The target is Protease synthase and sporulation negative regulatory protein PAI 1, from bacteria.

Target sequence: MNITFRQCVSDDIYTLQNFSYRTFNETYINMNTSSNMKAYLEEAFDVNKLRGELADSNSLFYFLYADGELAGYLKLNESAAQTDINDLQSIEIERIYIANEFQGKGLGGVLINKAIDIAKMRKKSYLWLGVWEKNDKAILFYKKNGFEEIGTHSFFMGDEEQTDLIMRKIL

Starting minibinder: SQAELQAEKVYELFKNLIRGFFGDTPEFDRFFGSDGPDVLRELRAKLKKTEKGRRLLDNFLRQLERVFAFSNLFA

Computed backbone of the complex, before any changes:
Amino acid sequence: MNITFRQCVSDDIYTLQNFSYRTFNETYINMNTSSNMKAYLEEAFDVNKLRGELADSNSLFYFLYADGELAGYLKLNESAAQTDINDLQSIEIERIYIANEFQGKGLGGVLINKAIDIAKMRKKSYLWLGVWEKNDKAILFYKKNGFEEIGTHSFFMGDEEQTDLIMRKIL
Amino acid sequence: SQAELQAEKVYELFKNLIRGFFGDTPEFDRFFGSDGPDVLRELRAKLKKTEKGRRLLDNFLRQLERVFAFSNLFA
Repeated sequence: MNITFRQCVSDDIYTLQNFSYRTFNETYINMNTSSNMKAYLEEAFDVNKLRGELADSNSLFYFLYADGELAGYLKLNESAAQTDINDLQSIEIERIYIANEFQGKGLGGVLINKAIDIAKMRKKSYLWLGVWEKNDKAILFYKKNGFEEIGTHSFFMGDEEQTDLIMRKIL
Repeated sequence: SQAELQAEKVYELFKNLIRGFFGDTPEFDRFFGSDGPDVLRELRAKLKKTEKGRRLLDNFLRQLERVFAFSNLFA
């Protein structure tokens, strides 16, 4: 399988919007969720928000191609684009998605290795990410890739607390 | 799965926050009743018109992304 990467540019906006919508939608469409929730998620991708992110030099988008087909994408954040830690010495992995037909082929590891290479090329001291505290499979995967838990961040939906782990890989 | 249960919980919390945003009105009951996707599309359009509504929607989507995003790495 031939693997290539390409950094997204402004002209990629509609490809990026369509693919990010598709990969997000594929993640939940087979789950037992309400039709009203699915309708919300389908209307959630805002091309104007994504266009702003793509134009922001602190937001880096990369496409993964497998045998010439768009198979996944990666969103990395520096500096002010970061969602929790705002450290000039770090890169956040915000999004990492693989299209359904390319799953089960080790491409998750390929995307993580690309994020590591980008961080090293940009002279960063560490990578970090947030992961839902009860996502045991993802936590195990990131531990296997050299990430360690360093803290938590709570989100509130009204009075209800939602907790993410903050995981870091020192480079 | 835990992800599905969490996603439904996040959705129910989002509905409750929207109720606080619009109040208990017949319009709200139409948005979350049996009227279907077209009413939900109208609700989302109204949310996007204000900064508070956009933040509610963005927060909802970010939480679901954190619940779901990692599940497709391990299939």

All structures and outcomes here are computed predictions, and none has been confirmed by experiment.

Problem: The first mutant makes the replacements F70→G and A75→D in the binder's last loop. F70 rests against target V131, A138 and Y142, while A75 shares a backbone hydrogen bond with target G104. Should I worry about binding?

Solution: No, it is predicted to improve, and this mutant becomes the template, the best design so far. G70 hydrogen-bonds through its backbone to target Y142, and D75 to the backbone of target G106. Glycine may let the loop settle more comfortably, but either replacement could be responsible.

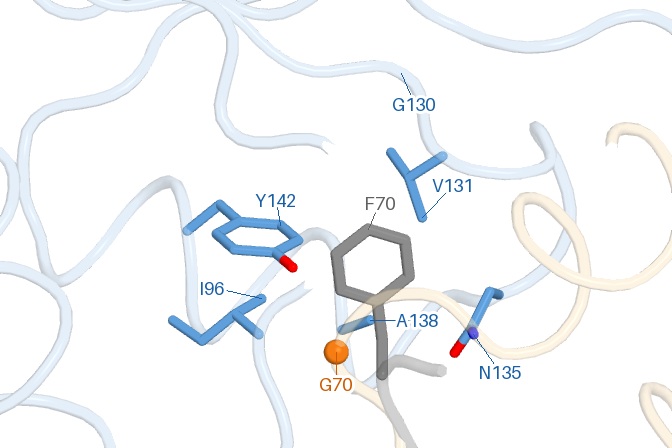
Binder F70→G, with the old side chain gray, the new residue orange, and target residues including V131, A138 and Y142 blue. These views use one predicted model apiece and draw its polar contacts as dashes; some don't hold up in repeat predictions, and the text doesn't count them.

Problem: Binder loop residue N72 touches target Y97 and Q103 and hydrogen-bonds to the backbone of I98. Does N72→D strengthen or weaken the complex?

Solution: It weakens the modelled complex, so N72 stays. D72 cannot be placed reliably. Aspartate lacks asparagine's side-chain hydrogen-bond donor, which may be what this site needs.

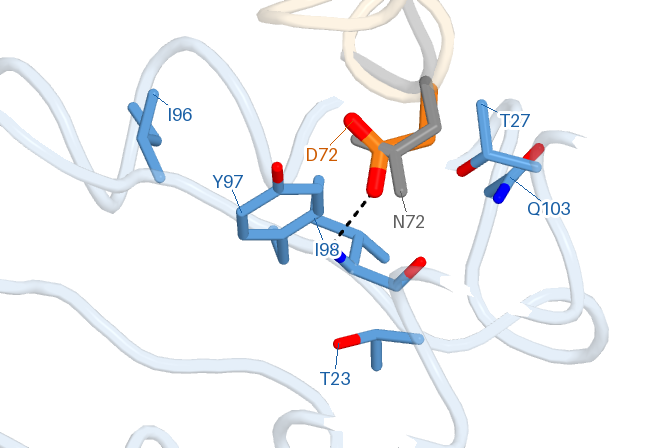
Binder N72→D near target Y97, I98 and Q103.

Problem: In the binder's first helix, Y11 touches target M37, and F14 touches target Y40 and M157. In its fourth, E65 forms a salt bridge with target R95, close to the like-charged E94. Is binding enhanced by combining Y11→R, F14→R and E65→P?

Solution: No, predicted binding is essentially unaltered, and the template stands. R11 finds no lasting partner, R14 keeps target Y40, and P65 meets target F24. Contacts gained elsewhere may offset the losses.

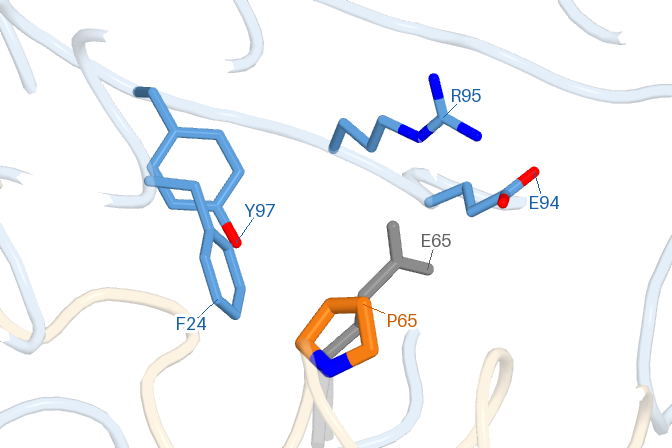
Binder E65→P near target F24, E94 and R95.

Problem: Binder E8, in the first helix, grazes target M31, N32 and T33, while loop residue L73 nestles among target I96, I98, G108, F141 and Y142. What is your best estimate for E8→I with L73→F?

Solution: Binding is preserved, by this prediction, and neither replacement is kept. I8 only brushes target N32, and F73 retains all of leucine's partners except G108. This largely hydrophobic pocket seems to accept either side chain.

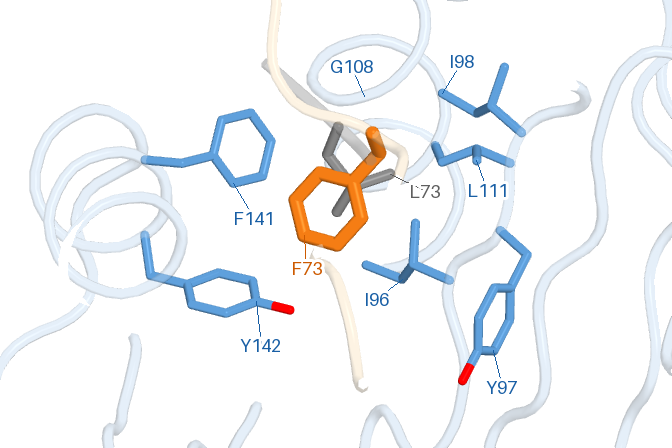
Binder L73→F among target I96, I98, F141 and Y142.

Problem: A7, in the binder's first helix, lies against target M31. How does the A7→I mutant stack up against the template?

Solution: It falls behind on predicted binding and is dropped. I7 still touches target M31, but binder Q63 loses its hydrogen bonds to target Q162. The bulkier, branched side chain may nudge the binder out of position.

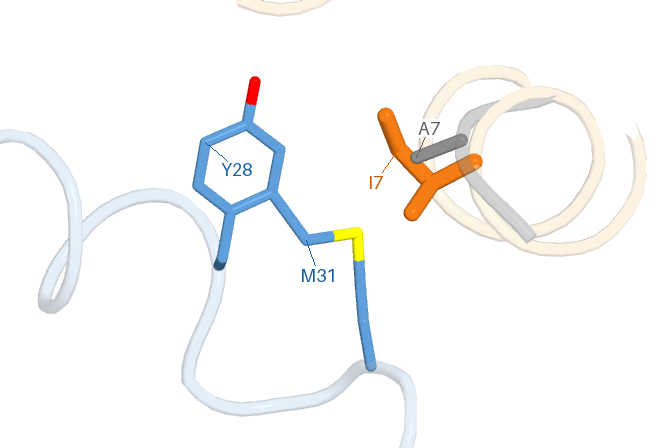
Binder A7→I beside target Y28 and M31.

Problem: Binder F14 leans on target Y40 and M157. Is there reason to fear that F14→R alone might wreck binding?

Solution: No, it is expected to enhance it, and R14 joins the template. The arginine only skims target Y40, but the binder shifts, bringing its K9 against target W132 and its N16 against target E160. The gain may come from this repositioning, and Y11→R or E65→P may have masked it earlier.

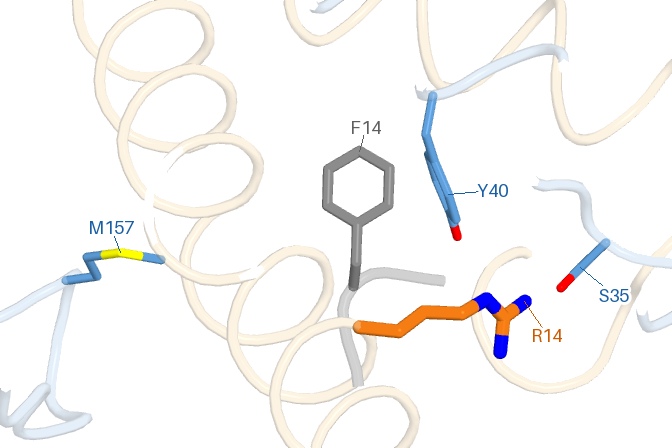
Binder F14→R near target S35, Y40 and M157.

Problem: G36 sits in a binder loop with no consistent target contact. Does G36→D make the complex stronger or weaker?

Solution: Neither, in the prediction, so the template is unchanged. D36 also lacks a stable partner, which probably explains the indifference, although binder Q2 trades a hydrogen bond to target K134 for bonds to N135 and D136.

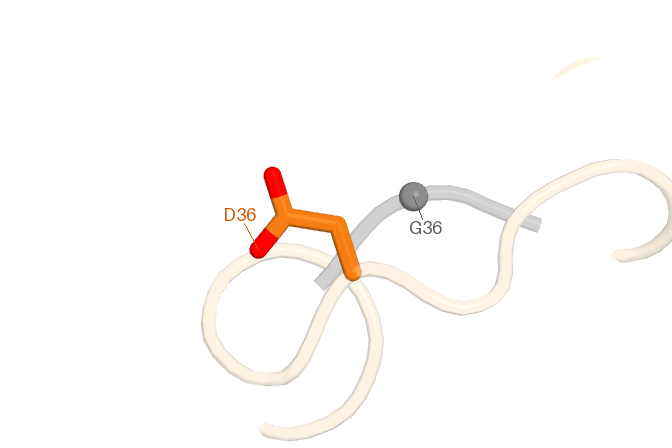
Binder G36→D, with no target residue near enough to draw.

Problem: R44, in the binder's third helix, forms a salt bridge with target E43. Is binding enhanced by R44→I together with the loop replacement G36→D?

Solution: Yes, predicted binding is enhanced, and both are carried forward. I44 lies against target A39, Y40 and E43, while D36 still has no regular partner. Since G36→D alone is neutral, isoleucine probably supplies the gain, suggesting that this face of the target helix rewards nonpolar packing over that charge pair.

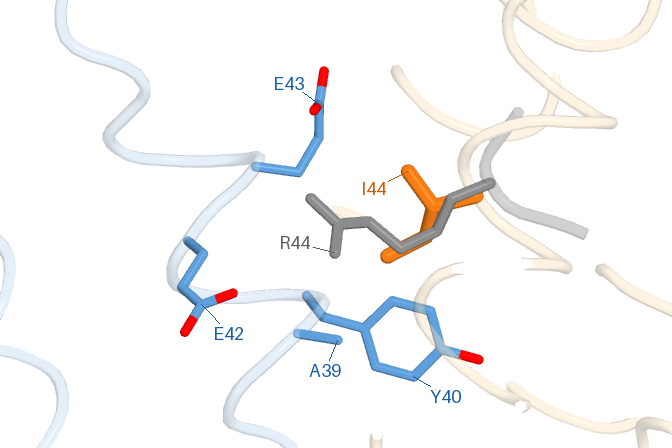
Binder R44→I beside target A39, Y40 and E43.

Problem: Binder I44 covers target A39, Y40 and E43. Binder V67, in the fourth helix, touches target W132 and hydrogen-bonds through its backbone to N135, and binder loop residue S71 grazes target T27, N135, K137 and A138. Would you expect I44→Y, V67→I and S71→W together to strengthen, weaken or preserve binding?

Solution: They weaken it, by the computed estimate, and are discarded. Y44 and I67 keep the same partners, and W71 rests on target T27. All three are larger, so crowding is plausible, but none can be singled out.

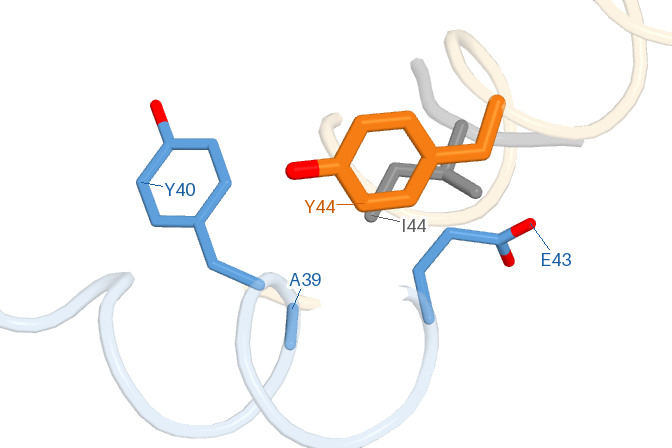
Binder I44→Y beside target A39, Y40 and E43.

Problem: F74, in the binder's last loop, sits against target F141. How does F74→D compare with the template?

Solution: It is roughly level in predicted binding, so F74 remains. D74 forms a salt bridge with target K144, which may compensate for the lost aromatic contact.

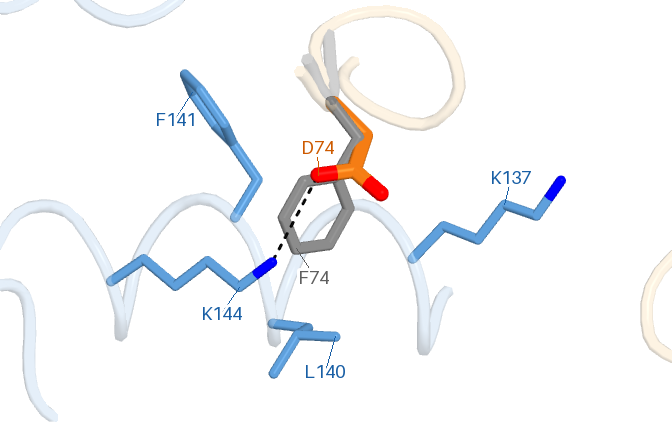
Binder F74→D near target F141 and K144.

Problem: Binder V67 touches target W132, with its backbone bonded to target N135. Should I be concerned about V67→F?

Solution: Yes, binding is predicted to worsen, and valine stays. F67 keeps both contacts, but binder Q2 loses its hydrogen bonds to target N135 and D136. Room beside W132 may be limited, which would also fit the mutant containing V67→I.

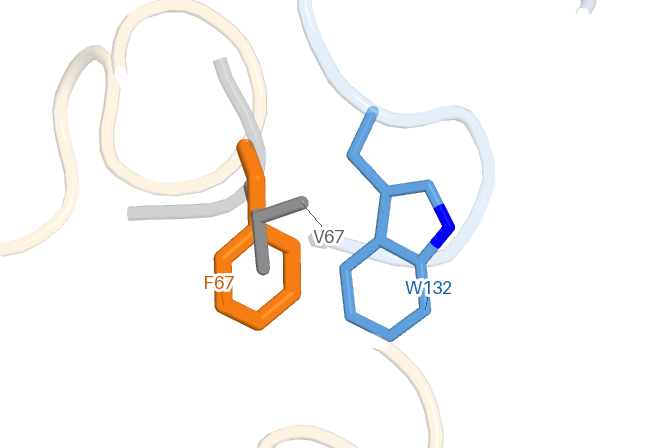
Binder V67→F beside target W132.

Problem: L57, in the binder's fourth helix, rests against target E43. Does L57→H tighten or loosen the complex?

Solution: It is predicted to loosen it, so L57 is retained. H57 still touches target E43, while binder R41 loses its salt bridge to target E42. A more polar ring may fit less well here and disturb nearby packing.

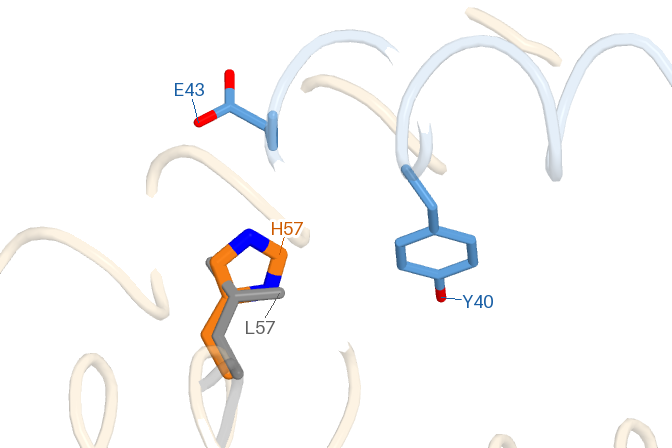
Binder L57→H near target Y40 and E43.

Problem: N59, on the same binder helix, contacts target F155. Does N59→Q enhance binding?

Solution: No, modelled binding is much the same, and the template keeps N59. Q59 also contacts target F155, so the slightly longer amide appears to do the same job.

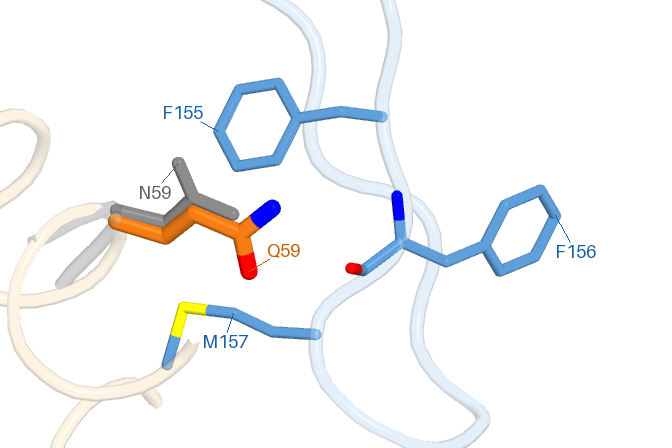
Binder N59→Q near target F155, F156 and M157.

Problem: In the binder's first helix, V10 touches target M31 and M37, and N16 touches target M157 and E160. In its fourth, D58 just reaches target K49. What is your estimate for V10→F, N16→D and D58→Y together?

Solution: They strengthen binding, by this prediction, and all enter the template. F10 fits against target N36, M37 and Y40. D16 keeps its neighbours and adds a hydrogen bond to target Q162, despite the like charge of E160, while Y58 brushes target T83. Broader aromatic packing and the new bond could both help, though their shares are unknown.

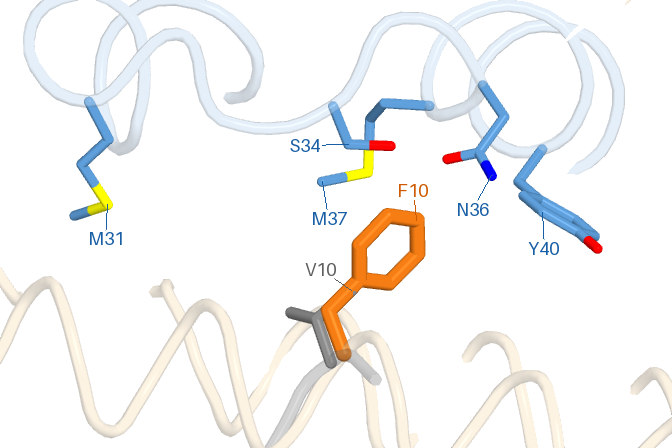
Binder V10→F among target M31, N36, M37 and Y40.

Problem: In the binder's last loop, A69 touches target Y97 and hydrogen-bonds through its backbone to target N135, while G70 grazes target K137 and A138. Where does A69→I with G70→I stand against the template?

Solution: It is far behind on predicted binding, and is set aside. I69 keeps alanine's contacts, I70 finds no lasting partner, and binder Q2 loses its bonds to target N135 and D136. Two adjacent branched residues may restrict the loop's shape, but their effects cannot be separated.

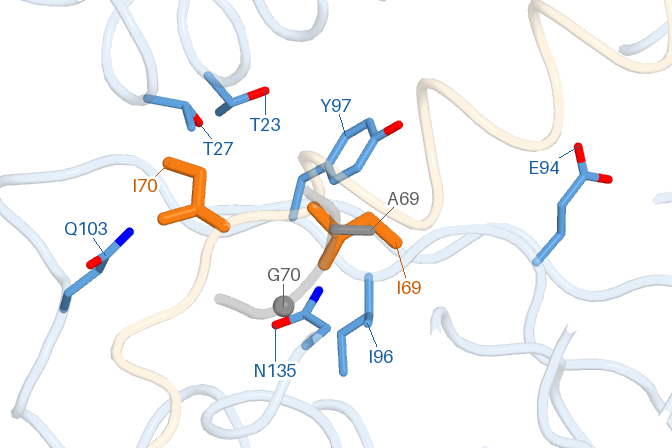
Binder A69→I and G70→I near target I96, Y97 and N135.

The best design overall carries V10→F, F14→R, N16→D, G36→D, R44→I, D58→Y, F70→G and A75→D. Its interface is modelled with confidence, and its predicted binding is far better than that of the starting design.

Final sequence: SQAELQAEKFYELRKDLIRGFFGDTPEFDRFFGSDDPDVLRELIAKLKKTEKGRRLLYNFLRQLERVFAGSNLFD

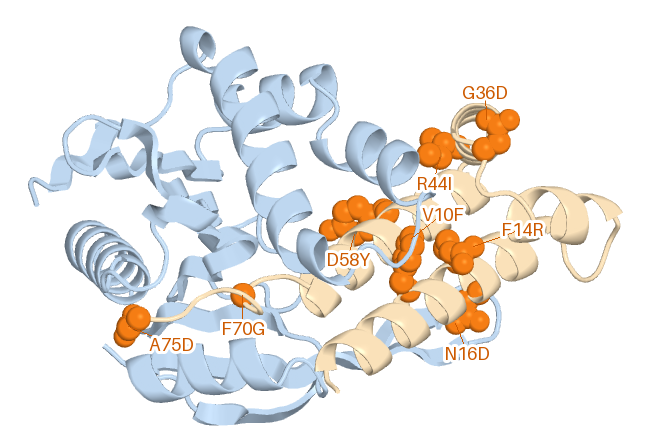
The final complex, with the target pale blue, the binder pale orange, and side chains that differ from the start as orange spheres.

Against this target, the predictions favor hydrophobic side chains along the helix bearing M37 and Y40, supplied by binder F10, I44, F60, L61, L64 and F68. Binder L13 covers target M157, and binder position 73 takes leucine or phenylalanine against target I98 and F141. Charged patches are met by binder R62 and R66 at target D84, R66 at target E92 and D164, and binder E65 at target R95, though that last pair is absent from one mutant that stays level. Arginine is preferred to phenylalanine at binder position 14, apparently for how it seats the binder, while positions 36, 59 and 74 tolerate the alternatives tried.

The predictions also favor keeping binder A7 and V67 small, L57 nonpolar and N72 a neutral amide. Glycine at 70 with aspartate at 75 is favored as a pair. They argue against added bulk at 7 or 67, histidine at 57, aspartate at 72 and, most strongly, isoleucines at both 69 and 70.